A nanobody at the surface of a DUF3024 protein

The starting design is a nanobody that meets its target, a DUF3024 domain-containing protein from Desulfuromonadia, with its framework and all three CDR loops. Every structure and binding effect here is computed, not measured.

Target: MALPELVKRSVETKLQRYCEQKVPSDVPLRILYTLRGNSVTIIESRPHYCENDRWVEVPVAQFRFSPEQRLWSLYWADRNLRWHPYEGLDPDPKIETLLQEIDRDPTCIFWG

Starting design: EVQLVESGGGLVQAGGSLRLSCVASGIDYKSYLMAWYRQPPGNERDWVATILRDFTYYADSVKGRFTVSRDNAKNTLYLQMNSLEPEDTATYYCWDFKYNIWGQGTLVTVSS

Here is the predicted structure of the unmutated complex.
Amino acid sequence: MALPELVKRSVETKLQRYCEQKVPSDVPLRILYTLRGNSVTIIESRPHYCENDRWVEVPVAQFRFSPEQRLWSLYWADRNLRWHPYEGLDPDPKIETLLQEIDRDPTCIFWG
Amino acid sequence: EVQLVESGGGLVQAGGSLRLSCVASGIDYKSYLMAWYRQPPGNERDWVATILRDFTYYADSVKGRFTVSRDNAKNTLYLQMNSLEPEDTATYYCWDFKYNIWGQGTLVTVSS
Repeated sequence: MALPELVKRSVETKLQRYCEQKVPSDVPLRILYTLRGNSVTIIESRPHYCENDRWVEVPVAQFRFSPEQRLWSLYWADRNLRWHPYEGLDPDPKIETLLQEIDRDPTCIFWG
Repeated sequence: EVQLVESGGGLVQAGGSLRLSCVASGIDYKSYLMAWYRQPPGNERDWVATILRDFTYYADSVKGRFTVSRDNAKNTLYLQMNSLEPEDTATYYCWDFKYNIWGQGTLVTVSS
């Protein structure tokens, strides 16, 4: 199920700003997002260690929206790229709350 | 709260070497990506080198001459600078991605 249109437009604006402001220019790191259905994925994009002209993308976090509850839930990826609920934050109506949590990274599970 | 403090700058003759240090304060400090930048007098801040986990990246202008490393037990980032030239004259800053903080800088002056 896709996000409601007003929610989608708001989320895209907020995510674009977050990703653009995350790193200074010229650092060989990009923070990107994808939006598929009700899910937003935050992605680390960096040069491959052996092939510096090739970039790799590694998922960092995923936000899943429940249209029924109108809440966002935060997920983390294990080494096998399977998503697990993040237990340090209850579902929240504001995506900004999830963005702040991954920035704080109190368990070091997102940026490690 | 986390702070970064650079040291090791000074005056050196062209062809010489210096090692810069950046010490992060904080018992719970856990680094993900750190970088060195430099700001030549009257110019913008330029990226120099990055360490991301065990991966290292360098600006073309310093490849083969500079080496970035860190000692996680001491929360210290290093920049070994060899074959220094007058063009390397700048204030050198370290930056931490996770906490989005900069140090105050350490001045390197390379005389011909």

Numbering runs sequentially along each chain. The binder's framework covers the target loop from Val23 to Pro28, CDR2 faces target Glu44 through Tyr49, and CDR1 and CDR3 reach the target's C-terminal region. Each candidate is made from, and compared with, the best design so far, called the parent. Edited residues are the binder's, and the residues they touch are the target's.

Q: R53Y replaces CDR2's Arg53, which forms a salt bridge with Glu44 and lies near Arg46. Is the prediction gain, loss or neutral?

A: A large loss, so the parent stays. The candidate has no reliable modelled placement. Tyrosine cannot pair charges with Glu44, which may explain the result.

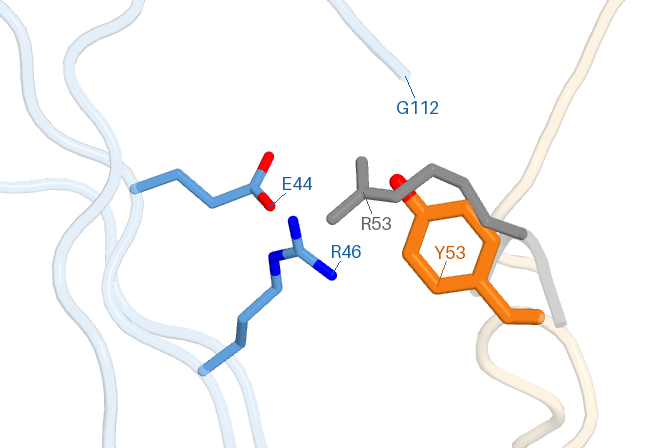
R53Y near target Glu44, Arg46 and Gly112, with the old side chain gray, the new one orange and target residues blue. Throughout, dashed lines are the polar contacts of just the one model drawn; the description keeps to bonds found in a majority of the models.

Q: D28N changes a CDR1 residue with no steady contact, and T50M a CDR2 residue resting on Pro28. Would predicted binding suffer?

A: No, it improves, and both edits carry forward. Met50 reaches Val27 as well as Pro28, while Asn28 stays out of contact. Binder Asp46 now lies near the like-charged target Asp26. Better nonpolar packing is a plausible reason, though neither edit is tested alone.

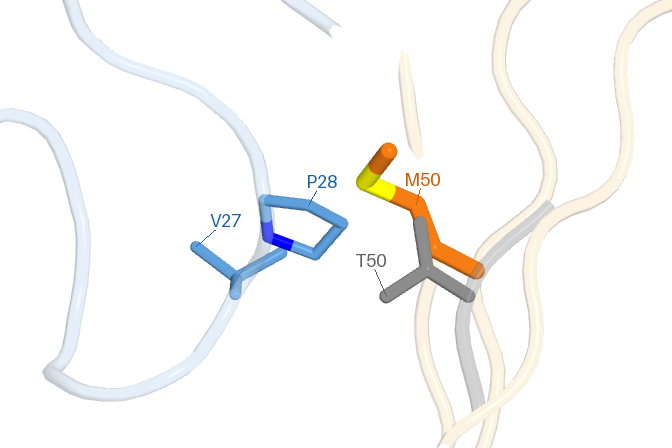
T50M beside target Val27 and Pro28.

Q: Tyr29 in CDR1 has no steady contact, Met50 covers Val27 and Pro28, and Phe55 in CDR2 lies against Arg46 and Tyr49. Any predicted penalty from Y29S, M50T and F55G together?

A: Yes, a penalty, and the parent stays. Ser29 picks up Cys108, but Thr50 gives up Val27 and Gly55 only grazes Tyr49. The smaller CDR2 residues probably leave too much surface uncovered.

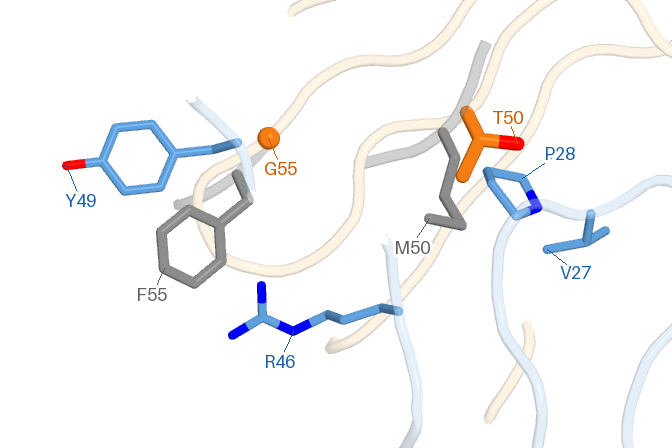
M50T and F55G with target Val27, Pro28, Arg46 and Tyr49.

Q: Tyr32 in CDR1 hydrogen-bonds to Glu44 and touches Trp111. Phe55 meets Arg46 and Tyr49, while Tyr57 in CDR2 rests on Pro28 and Pro47, bonding to the latter's backbone. Do Y32L, F55L and Y57N together do anything to predicted binding?

A: Yes, they weaken it greatly and are dropped. No trustworthy pose emerges. Removing three aromatic rings may cost too much packing, but the blame cannot be divided.

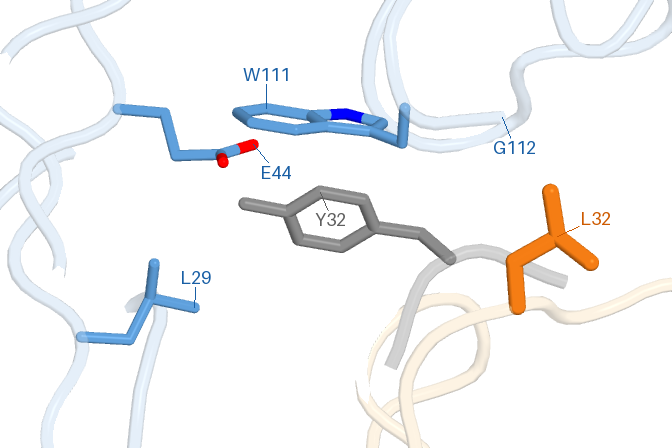
Y32L near target Leu29, Glu44, Trp111 and Gly112.

Q: Lys30 in CDR1 has no steady contact in this parent. Is K30R expected to keep, gain or lose binding?

A: Likely to keep it, so the parent stands. Arg30 touches Cys108, but that contact, with the charge unchanged, seems to add little.

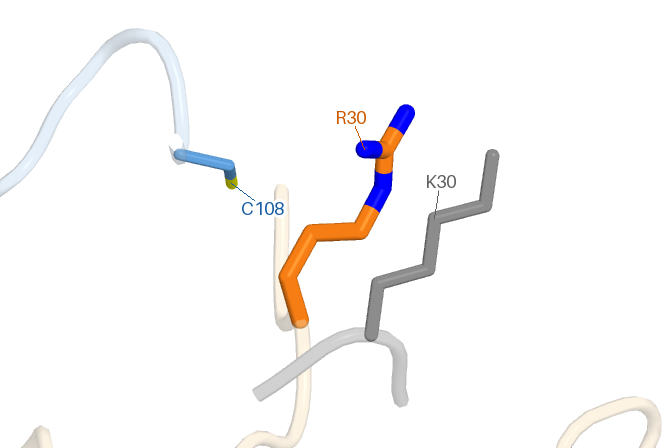
K30R beside target Cys108.

Q: Phe97 in CDR3 nestles among Lys22, Val23, Leu29, Ile31 and Trp111. Would you label F97W a predicted gain, loss or neutral?

A: Neutral, and it is not kept. Trp97 retains those neighbors and hydrogen-bonds to the Lys22 backbone. The pocket appears to accept a larger ring, though shifts elsewhere, including binder Met50 leaving target Val27, may offset any benefit.

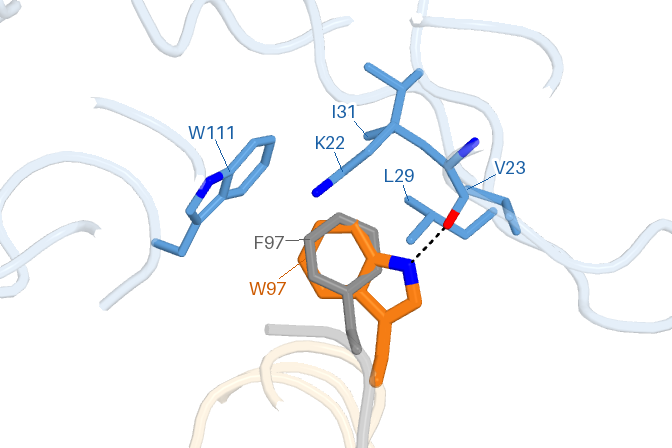
F97W among target Lys22, Val23, Leu29, Ile31 and Trp111.

Q: Asn100 in CDR3 makes no steady contact. If N100Q were made, would predicted binding suffer?

A: No, it improves, and this candidate becomes the parent. Gln100 hydrogen-bonds to the Lys22 backbone. One extra methylene probably brings the amide within reach.

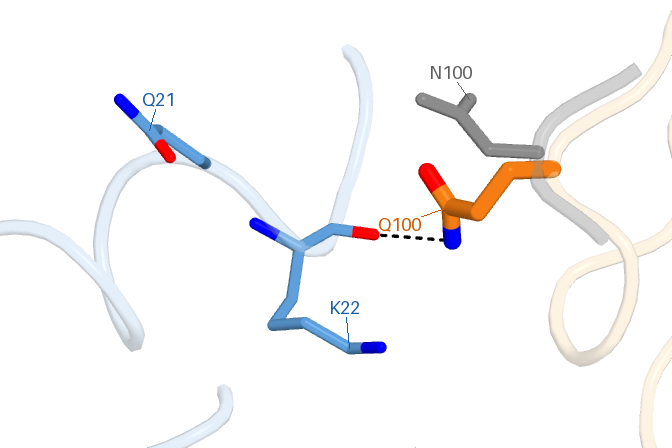
N100Q near target Gln21 and Lys22.

Q: In CDR2, Met50 covers Val27 and Pro28, Leu52 grazes Leu29, Glu44 and Arg46, and Phe55 meets Arg46 and Tyr49. Any predicted penalty from combining M50Y, L52P and F55I?

A: Yes, a large one, and the parent stays. Tyr50 adds Leu29 and a bond to the Pro28 backbone, Pro52 rests on Arg46, and Ile55 keeps only Tyr49. Binder Tyr37 loses its bond to the target Ser25 backbone. These contacts hardly explain so large a drop; proline or the bulky tyrosine may strain CDR2.

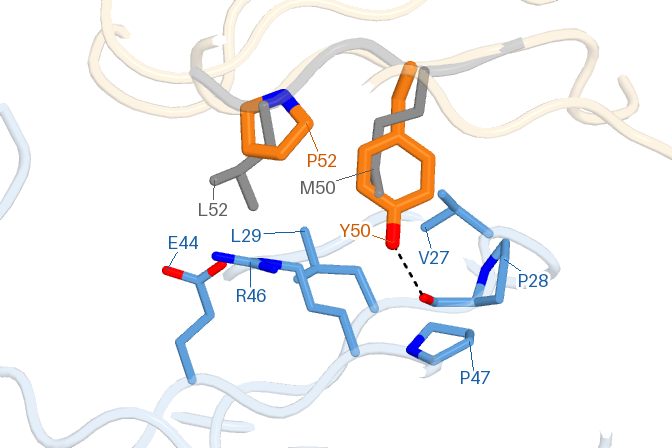
M50Y and L52P with target Val27, Pro28, Leu29, Glu44, Arg46 and Pro47.

Q: Tyr32 hydrogen-bonds to Glu44 and touches Trp111 and Gly112. Does Y32W do anything to predicted binding?

A: Not really, and the parent stands. Trp32 keeps only Trp111, and binder Lys98 loses its salt bridge to target Asp105. Binder Arg53 gains a bond to the target Trp111 backbone, perhaps compensating. Neither lost polar link seems indispensable.

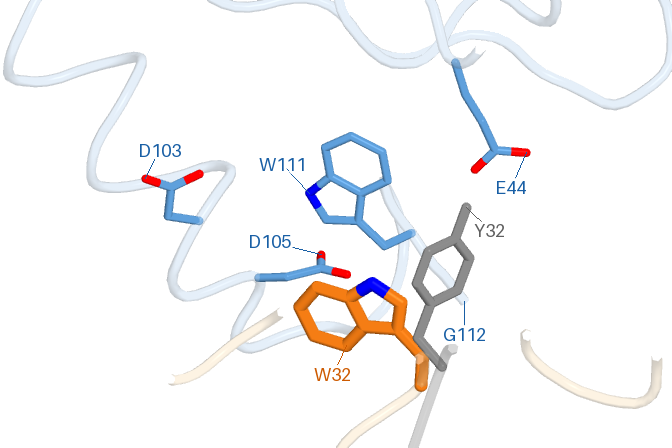
Y32W near target Glu44, Asp103, Asp105, Trp111 and Gly112.

Q: Leu52 only brushes Leu29, Glu44 and Arg46. Is L52I expected to keep, gain or lose binding?

A: Likely to gain, and the edit carries forward. Ile52 settles against Glu44 and Arg46, and binder Tyr57 now touches and hydrogen-bonds to target Arg46. Branching closer to the backbone apparently fits this strand better at no change in size.

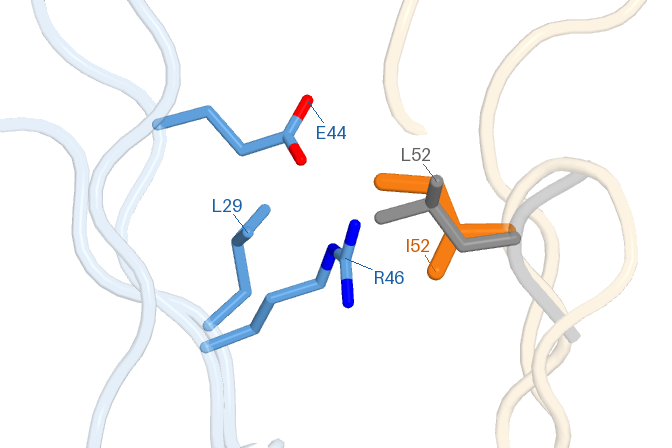
L52I beside target Leu29, Glu44 and Arg46.

Q: Arg53 pairs with Glu44 and touches Gly112, Phe55 meets Arg46 and Tyr49, and Gln100 bonds to the Lys22 backbone. Are R53Q, F55E and Q100E together a predicted gain, loss or neutral?

A: A loss, so the parent stays. Glu55 forms a salt bridge with Arg46 and Glu100 with Lys22, but Glu100 also sits near the negative Asp103, and Gln53 has no steady contact. As with R53Y, losing the Glu44 pairing is a likely contributor.

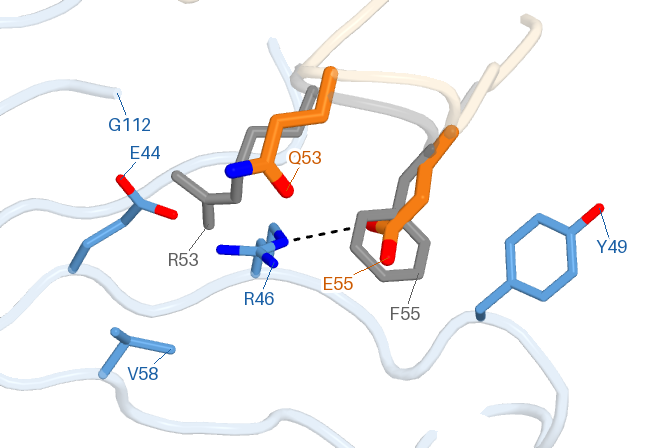
R53Q and F55E with target Glu44, Arg46, Tyr49, Val58 and Gly112.

Q: Phe55 lies against Arg46 and Tyr49. If F55L were made alone, would predicted binding suffer?

A: No, it holds steady, and the parent is retained. Leu55 touches only Tyr49, so a ring seems unnecessary here. This suggests F55L was not the sole cause of the loss seen with Y32L and Y57N.

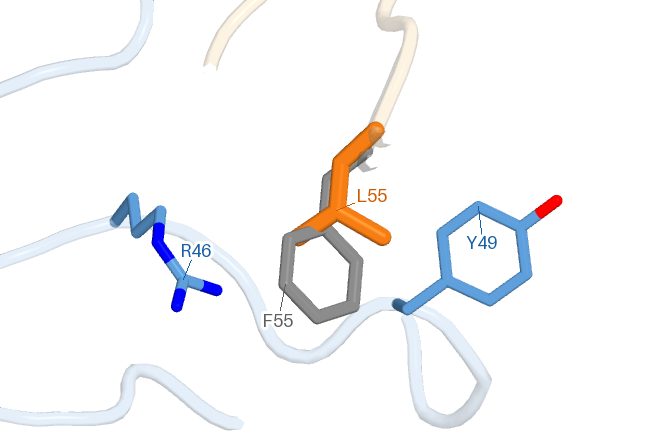
F55L beside target Arg46 and Tyr49.

Q: Met50 covers Val27 and Pro28, and Lys98 in CDR3 forms a salt bridge with Asp105. Any predicted penalty from M50T with K98R?

A: Yes, a penalty, and both are dropped. Arg98 keeps the bridge and adds bonds to the Arg104 and Asp105 backbones, but Thr50 loses Val27. Both candidates that restore threonine fare worse, which points toward methionine without isolating its effect.

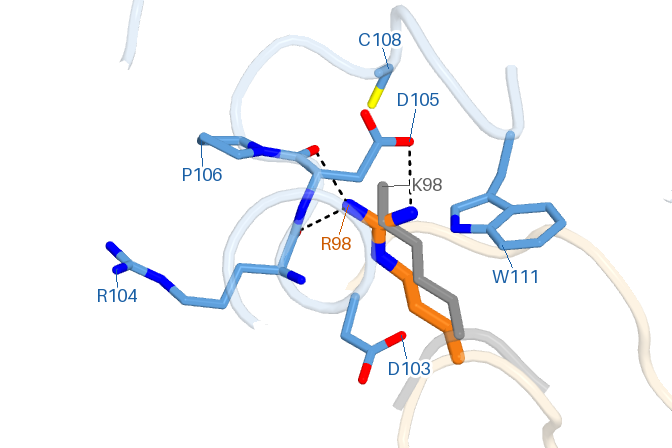
K98R near target Asp103, Arg104, Asp105, Pro106, Cys108 and Trp111.

Q: Lys30 now touches Cys108, Phe97 fills the pocket around Val23, Leu29 and Ile31, and Lys98 pairs with Asp105. Do K30Y, F97R and K98S together do anything to predicted binding?

A: Yes, they weaken it sharply, and the parent stays. The binder cannot be placed with confidence. Putting arginine's charge into a largely nonpolar pocket is a reasonable suspect, though the other edits may contribute.

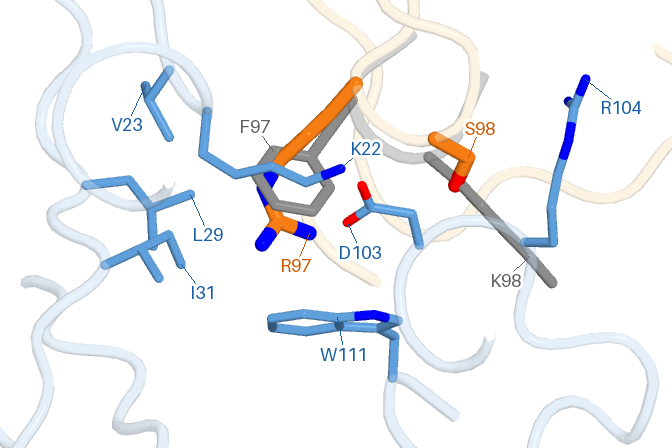
F97R and K98S with target Lys22, Val23, Leu29, Ile31, Asp103, Arg104 and Trp111.

Q: Leu33 in CDR1 rests on Leu29, Phe55 meets Arg46 and Tyr49, and Phe97 sits in its pocket. With L33A, F55L and F97Y, is the candidate expected to keep, gain or lose binding?

A: Likely to gain a great deal, and all three carry forward. Ala33 only grazes Leu29, Leu55 touches Arg46, and Tyr97 keeps its pocket neighbors except Trp111. Binder Tyr32 gains packing on target Leu29 and Glu44, and binder Tyr37 on target Val27. Trimming position 33 may let its neighbors settle closer. F55L alone was neutral, so L33A, F97Y or the combination probably matters, but the contacts do not clearly account for the size of the gain.

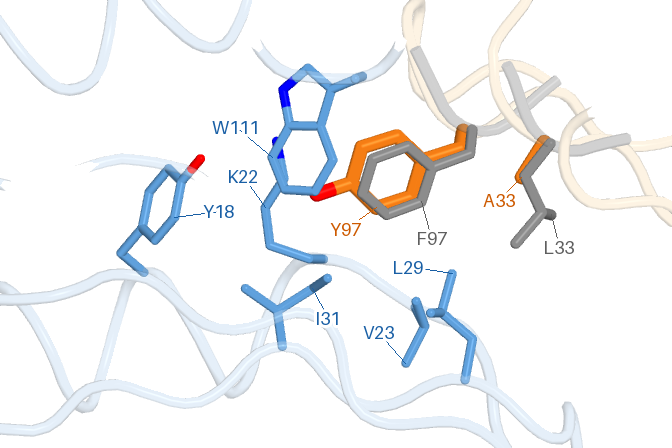
F97Y and L33A with target Tyr18, Lys22, Val23, Leu29, Ile31 and Trp111.

Q: Tyr57 rests on Pro28 and Pro47 and bonds to the Pro47 backbone. Is Y57I a predicted gain, loss or neutral?

A: Neutral, and the parent stands. Ile57 keeps both prolines without the hydrogen bond, while binder Leu55 leaves target Arg46. Nonpolar packing appears to be this position's main role.

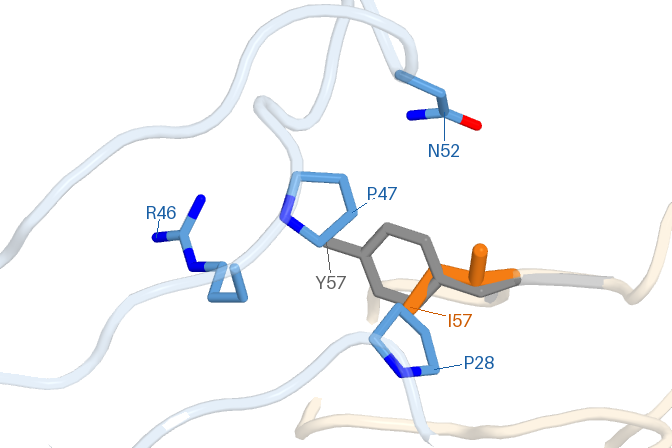
Y57I near target Pro28, Arg46, Pro47 and Asn52.

The best design carries D28N, L33A, T50M, L52I, F55L, F97Y and N100Q. It has a confidently modelled interface and is predicted to bind far better than the start.

Final design: EVQLVESGGGLVQAGGSLRLSCVASGINYKSYAMAWYRQPPGNERDWVAMIIRDLTYYADSVKGRFTVSRDNAKNTLYLQMNSLEPEDTATYYCWDYKYQIWGQGTLVTVSS

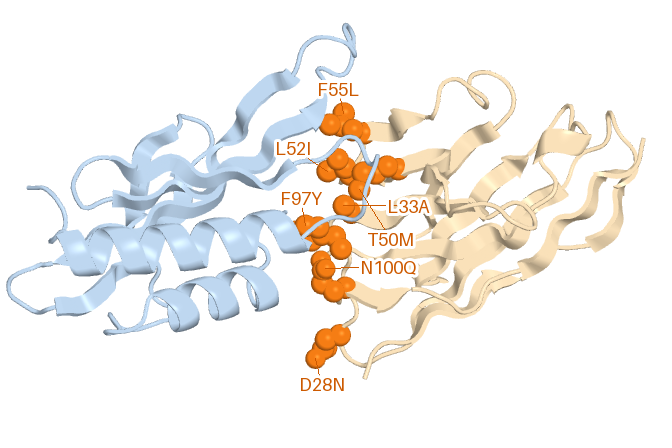
The final complex, with the target pale blue, the binder pale orange and side chains changed from the start as orange spheres.

The predictions favor a binder that covers the target's Val23 to Leu29 loop with nonpolar side chains. Binder Tyr37, Trp47, Trp95 and Trp102, never varied, do much of this, joined by methionine at 50 and an aromatic ring at 97. The best version pairs Tyr97 with a small Ala33.

Elsewhere on the binder, the predictions favor arginine at 53 opposite target Glu44, isoleucine at 52 against target Arg46, and glutamine at 100 reaching the target Lys22 backbone. Position 32 accepts tyrosine or tryptophan, 55 phenylalanine or leucine, and 57 tyrosine or isoleucine.

They argue against removing Arg53 and, less certainly because the edits came in groups, against shortening Met50, placing proline at 52, charging position 97 or stripping several rings at once. Extra hydrogen bonds and salt bridges do not by themselves raise predicted binding.